The binder covers a patch of an ester cyclase from Microbacteriaceae made up of a short strand, one face of a helix and a leucine-bearing loop. The starting design is a 64-residue minibinder with three helices.

Target sequence: MGHEQVVLDFMDDVLNNHNPANAGKYLTEGMAWHGGTVGTVAGRDNVAGLMGAVVGAIPDLHAELQDMAVQDDKVVVRLVVTGTLQGDLLGVTGTGQAVRWDAIDYYRLEDGLIAEEWAGEDFTAFLNTSGAYRAPWIQ

Starting binder sequence: SREERRIEELYEDVIEGLEEKGFEPTEEDRERVLKIARNAVENGSANKYIAISIALSILRAARQ

Predicted starting complex, target first:
Amino acid sequence: MGHEQVVLDFMDDVLNNHNPANAGKYLTEGMAWHGGTVGTVAGRDNVAGLMGAVVGAIPDLHAELQDMAVQDDKVVVRLVVTGTLQGDLLGVTGTGQAVRWDAIDYYRLEDGLIAEEWAGEDFTAFLNTSGAYRAPWIQ
Amino acid sequence: SREERRIEELYEDVIEGLEEKGFEPTEEDRERVLKIARNAVENGSANKYIAISIALSILRAARQ
Repeated sequence: MGHEQVVLDFMDDVLNNHNPANAGKYLTEGMAWHGGTVGTVAGRDNVAGLMGAVVGAIPDLHAELQDMAVQDDKVVVRLVVTGTLQGDLLGVTGTGQAVRWDAIDYYRLEDGLIAEEWAGEDFTAFLNTSGAYRAPWIQ
Repeated sequence: SREERRIEELYEDVIEGLEEKGFEPTEEDRERVLKIARNAVENGSANKYIAISIALSILRAARQ
């Protein structure tokens, strides 16, 4: 299975079909998820827990693929993520508000599994669309 | 130690966060929360919002 297909299957199954219980089968035991200022989540079970938290807070989450680049064991996807925030996420209380943010997610594959991710999530957009915070440059 | 203090502080933050969301942790749940907090601190991340979210997700899944 090509590296890109592993990432696409993960996104489709876990995120877009809302099966976070399936997350672990796509991940190496030592999986590391790097979310910038959010921090690093390490280990298959903890990263699967993070996926469960995100899908749980946004039950209708949809990650729409905009573009993809692949080289060797690296896969990069550009996404628009949308949904309705029903649960708490990143310190924001969900009350049914629509949320939308852009993401560029950089994956490293190992032995047909996702071993590492650098998650470039535009959390400022998440905060703004959720109503929790409006950055000074947002009109 | 400073690291142990940080682990304990994150652990308490997660327990409080769970209780604020109506989750009543068992002793087994508390052991899992401690593992989550230790892992987070040892990897240089003490973000309580992520730790609370991960804990809640894992604990709810374990009860199914």

All structures and binding outcomes here are computed predictions, with nothing measured at the bench. Each round changes binder residues in the template, the best design so far.

## Round 1

N43->H + N47->L + S57->A is predicted to bind far more weakly. In the template, loop residue N47 hydrogen-bonds to the backbone of target V38, S57 on helix 3 bonds to the backbone of target G49 and A53, and N43 only grazes the strand. Leucine and alanine side chains cannot form such bonds, but the variant has no reliable pose and no single change can be blamed.

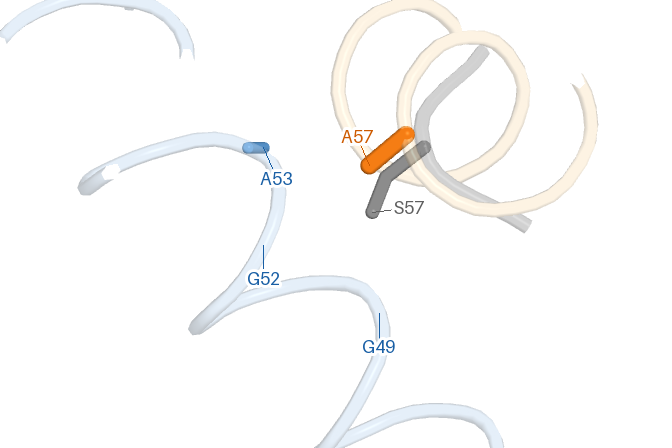
S57->A, with the old side chain in gray, the new in orange, and target G49, G52 and A53 in blue. Only one of the repeated predictions is pictured each time, with dashes for its possible hydrogen bonds; the text counts only contacts that most of the models share.

## Round 2

S45->R + Y49->F + I50->V leaves computed binding about level, so the template stays. Position 45 trades packing against target G39 and T40 for a hydrogen bond to the backbone of target G36. F49 lies against target L90 and G91 as tyrosine does, while the shorter V50 keeps target V38 but loses L90. Gains and losses may cancel.

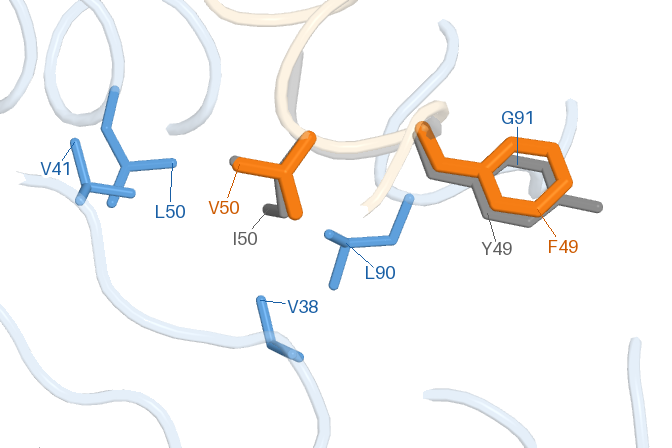
I50->V + Y49->F beside target V38, L90 and G91.

## Round 3

With K21->R + N43->F + S57->D, computed binding drops sharply. K21, on helix 1, forms a salt bridge with target D88 in the template. Arginine could preserve that, whereas D57 brings a charge toward backbone that suits a hydroxyl. This is conjecture, since the variant cannot be placed with confidence.

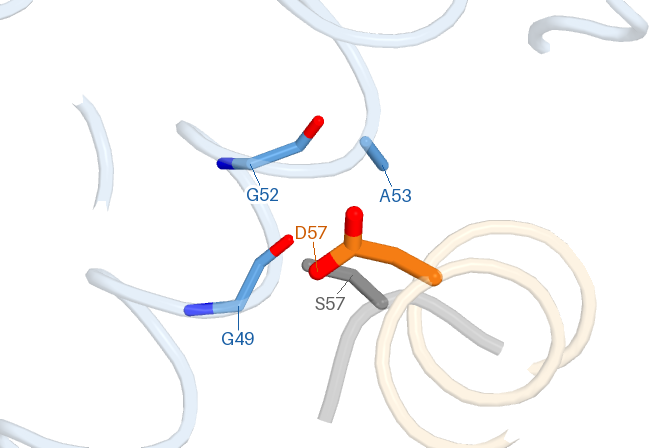
S57->D near target G49, G52 and A53.

## Round 4

K21->Y is computed to be unfavorable. Tyrosine still rests against target D88, but a hydrogen bond replaces the salt bridge. A new contact between binder I50 and target L50 does not make up the difference, suggesting that the positive charge matters.

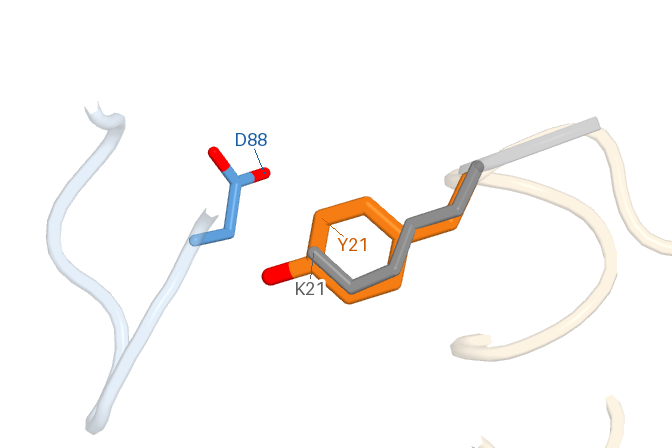
K21->Y beside target D88.

## Round 5

I50->A is predicted to bind more tightly and enters the template. Isoleucine at this helix 3 position packs against target V38 and L90, which alanine only brushes. Meanwhile binder S53 gains a hydrogen bond to the backbone of target L90. Trimming to a methyl group may let the helix settle against the loop.

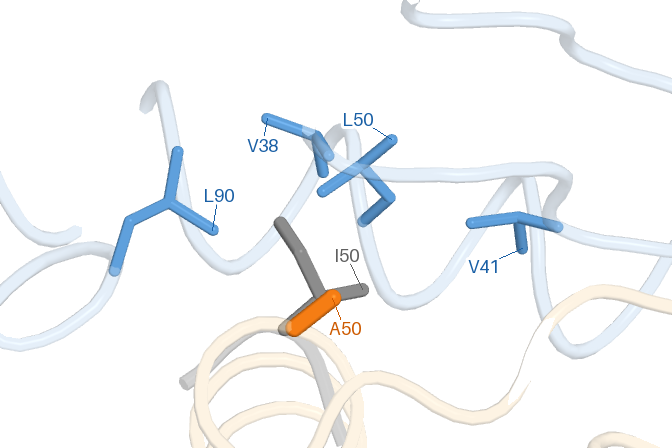
I50->A among target V38, V41, L50 and L90.

## Round 6

Computed binding goes down steeply with S53->Y. The serine that bonds to the backbone of target L90 gives way to a large ring, and no dependable pose emerges. There is probably too little room beside the loop.

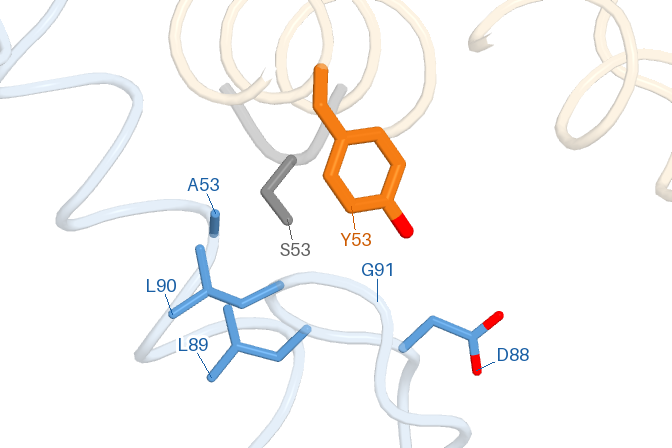
S53->Y laid onto the template's pose, near target A53, L89 and L90.

## Round 7

K21->P + S45->Y + N47->E is computed to be strongly unfavorable. It removes the lysine paired with target D88 and replaces two loop residues that hydrogen-bond to the target backbone, S45 at T40 and N47 at V38. Proline may also distort helix 1. The variant's placement is uncertain, and the causes cannot be separated.

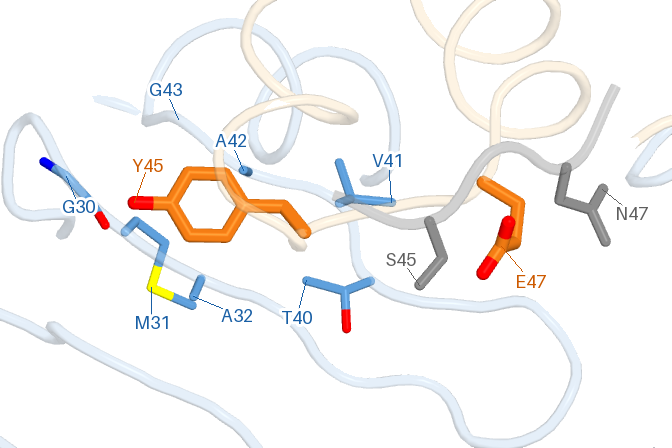
S45->Y + N47->E overlaid on the template's pose, with target T40, V41 and A42.

## Round 8

Computed binding goes up with E28->D + R30->I + S53->D, and all three carry forward. Positions 28 and 30, on helix 2, have no lasting target contact before or after. D53 keeps the hydrogen bond to the backbone of target L90 and adds packing against target L89. A compact carboxylate is a good partner for a backbone NH, though this round does not isolate its contribution.

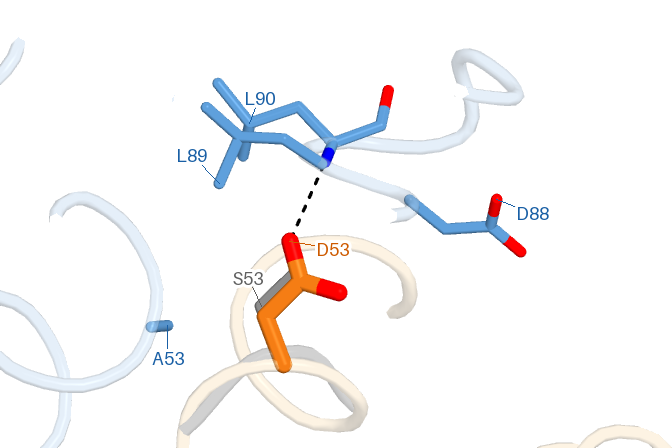
S53->D beside target A53, D88, L89 and L90.

## Round 9

S45->G is predicted to bind much more weakly. Serine lies against target G39 and T40 and hydrogen-bonds to the latter's backbone, while the glycine variant finds no convincing pose. Losing the side chain plausibly removes an anchor and loosens the binder's loop.

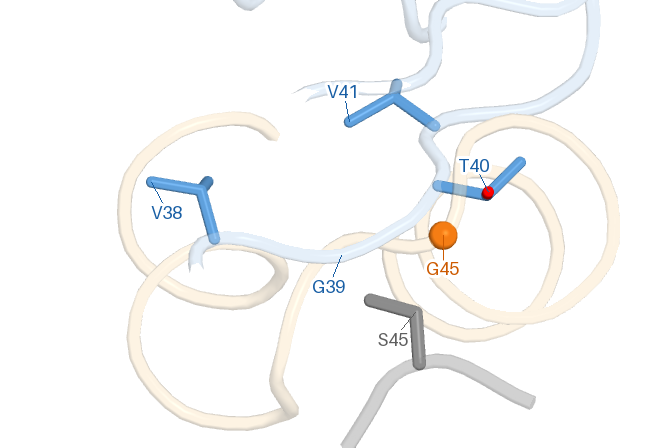
S45->G laid onto the template's pose, along target V38 to V41.

## Round 10

I36->A + Y49->F + I54->V sends computed binding down. A36 loses a marginal contact with target N46, and F49 retains target L90 and G91. On helix 3, V54 keeps target L50 but exchanges V41 for N46 and G49. Hydrogen bonds from binder N39 to target N46 and from binder S45 to target T40 also vanish, perhaps because the binder shifts.

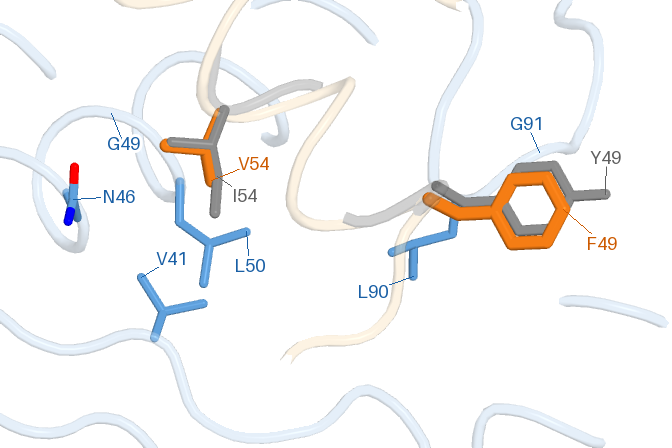
I54->V + Y49->F with target V41, N46, L50 and L90.

## Round 11

K21->E + Y49->Q + D53->S is computed to be highly unfavorable. E21 puts a negative charge near target D88, and S53 merely skims the loop that aspartate bonds to. Q49 keeps its packing and adds a hydrogen bond to the backbone of target G91. Repulsion and a looser hold on the loop may outweigh that gain.

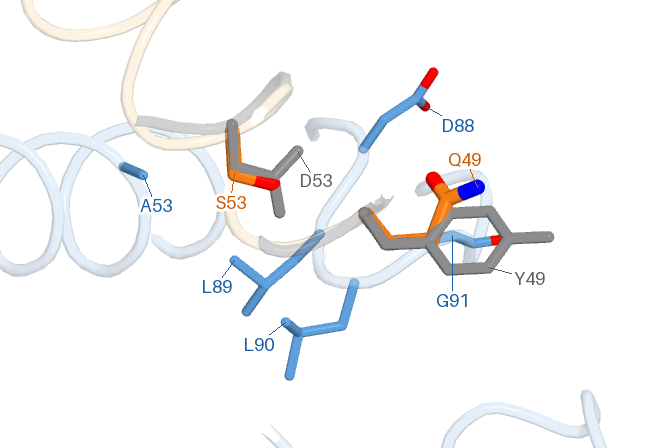
D53->S + Y49->Q beside target D88 to G91.

## Round 12

D53->Y is predicted to bind far more weakly. Aspartate engages target L89 and L90, whereas tyrosine again leaves the binder without a well-defined pose. Together with round 6, this points to a site that takes only small side chains.

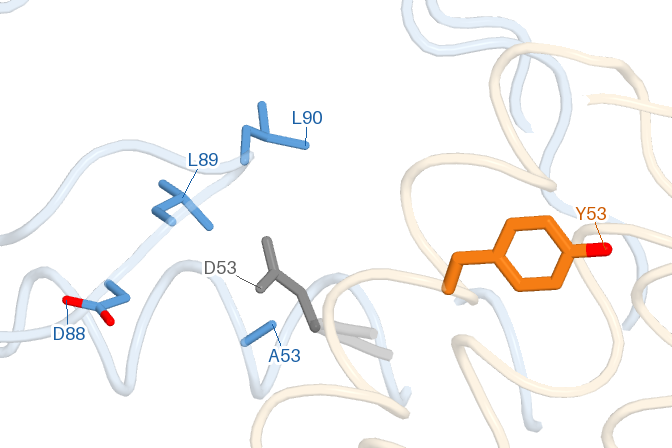
D53->Y overlaid on the template's pose, near target A53, L89 and L90.

## Round 13

K21->Y + N39->L + S57->E lowers computed binding greatly. In the template, N39 on helix 2 hydrogen-bonds to target N46 and the backbone of target A42, which a leucine side chain cannot do. The K21 salt bridge and S57 hydroxyl go too. With no trustworthy pose, each change's share is unknown, though K21->Y is unfavorable alone in round 4.

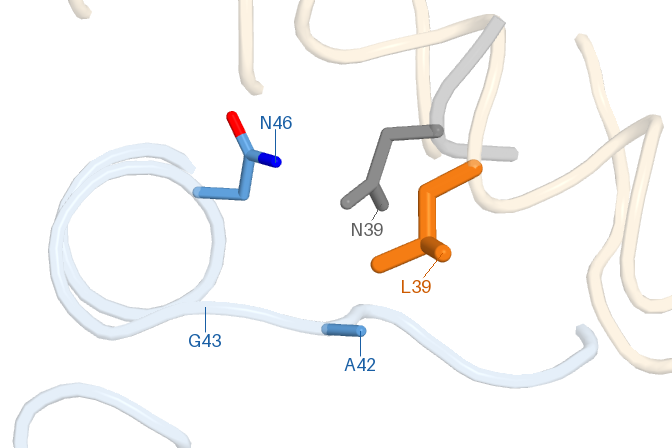
N39->L laid onto the template's pose, with target A42, G43 and N46.

## Round 14

E19->R is computed to be favorable and joins the template. Neither residue at this helix 1 position touches the target consistently, so the contacts do not explain the gain.

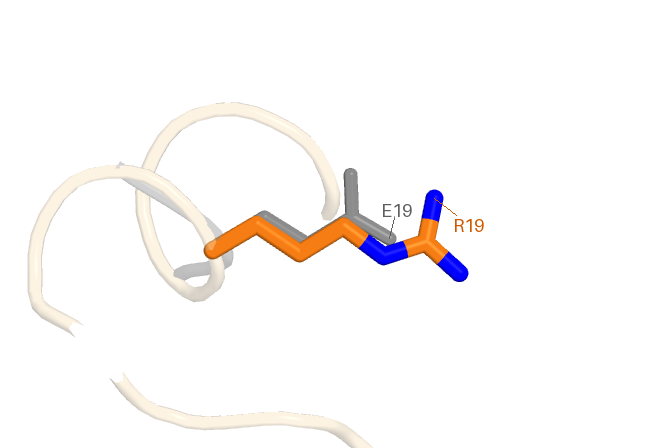
E19->R, with no target residue close enough to draw.

## Round 15

Computed binding goes down with S57->A alone. Alanine fits against target G49, G52 and A53 but loses serine's hydrogen bonds to that helix's backbone. Such small target residues leave the main chain accessible, which likely makes a hydroxyl worth more than packing alone.

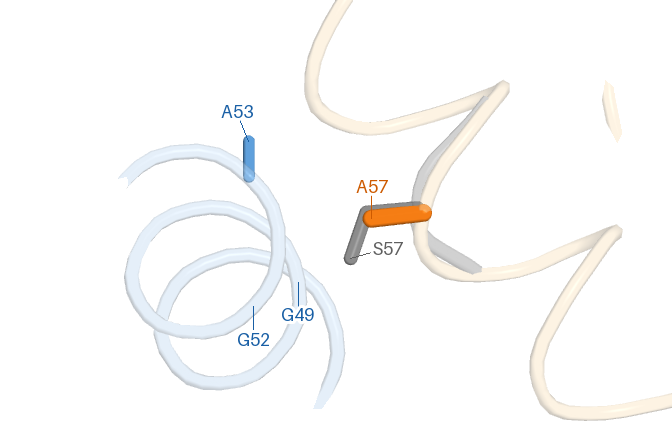
S57->A facing target G49, G52 and A53.

## Round 16

I54->T is predicted to bind much more weakly. Isoleucine nestles among target V41, N46 and L50, while threonine yields no reliable pose. A smaller, polar side chain probably cannot cover this largely hydrophobic patch.

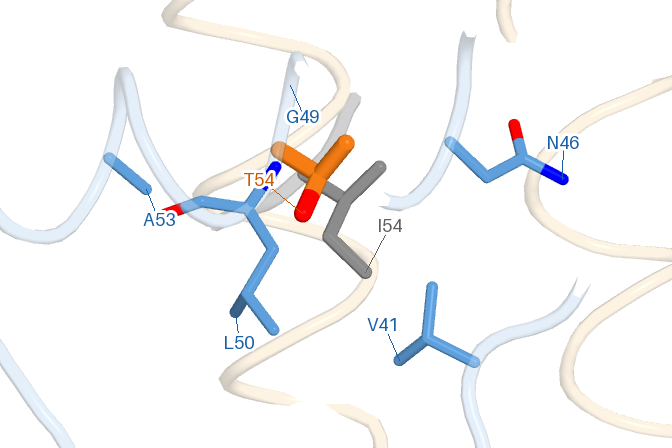
I54->T among target V41, N46, G49 and L50.

## Round 17

N43->D brings a large fall in computed binding. Both residues pack against target A42 from helix 2, but nearby binder N39 loses its hydrogen bond to target N46. Since the two side chains are so similar in shape, the added charge is the likely cause.

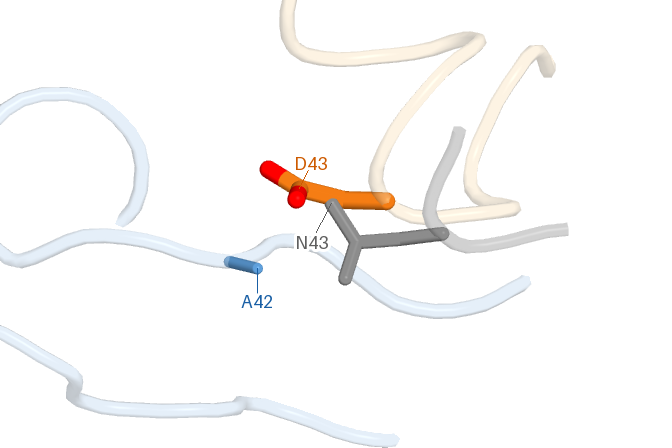
N43->D beside target A42.

## Round 18

N43->M is computed to be unfavorable. Methionine preserves the contact with target A42, but binder I54 no longer reaches target N46. As with aspartate, the loss appears elsewhere, so a compact, neutral amide may help seat the surrounding interface.

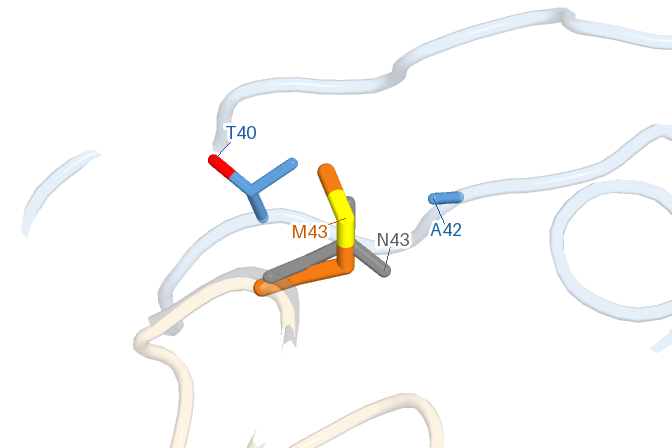
N43->M near target T40 and A42.

## Round 19

N47->H is predicted to bind more weakly. Histidine still lies against target V38, but the hydrogen bond now runs between backbones, and binder S45 and A46 gain main-chain bonds to target T40. The contacts do not readily explain the decline, though asparagine's side-chain bond may suit the loop better.

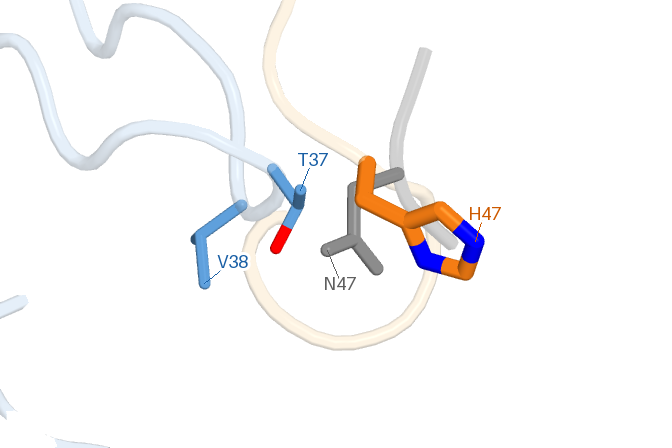
N47->H beside target T37 and V38.

## The final design

The best design is the template from round 14, carrying E19->R + E28->D + R30->I + I50->A + S53->D. It is predicted to bind far more tightly than the start, with a confidently modelled interface.

Final binder sequence: SREERRIEELYEDVIEGLREKGFEPTEDDIERVLKIARNAVENGSANKYAAIDIALSILRAARQ

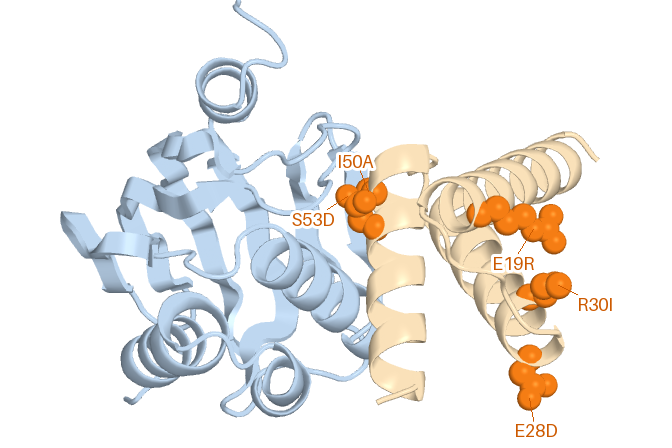
The whole final complex, with the target in pale blue, the binder in pale orange and side chains that differ from the start as orange spheres.

## What this target wants

The predictions favor short polar side chains that reach the target's backbone. Single changes support binder S45 against target G39 and T40, N47 at target V38, and S57 at target G49 and A53. Position 53 bonds to target L90 as serine or aspartate, with aspartate in the best design. Alanine is favored over isoleucine at nearby binder position 50.

They also favor hydrophobic I54 against target V41 and L50, positively charged K21 opposite target D88, and neutral N43 against target A42. Binder N39 bonds to target N46, Y49 covers target L90 and G91, and I58 meets target G49, although none of these is tested alone.

The changes predicted to cost most on their own, and so the ones to avoid in the binder, are tyrosine at 53, glycine at 45, threonine at 54 and aspartate at 43. A negative charge facing target D88 also looks unfavorable, though it appears only alongside other changes.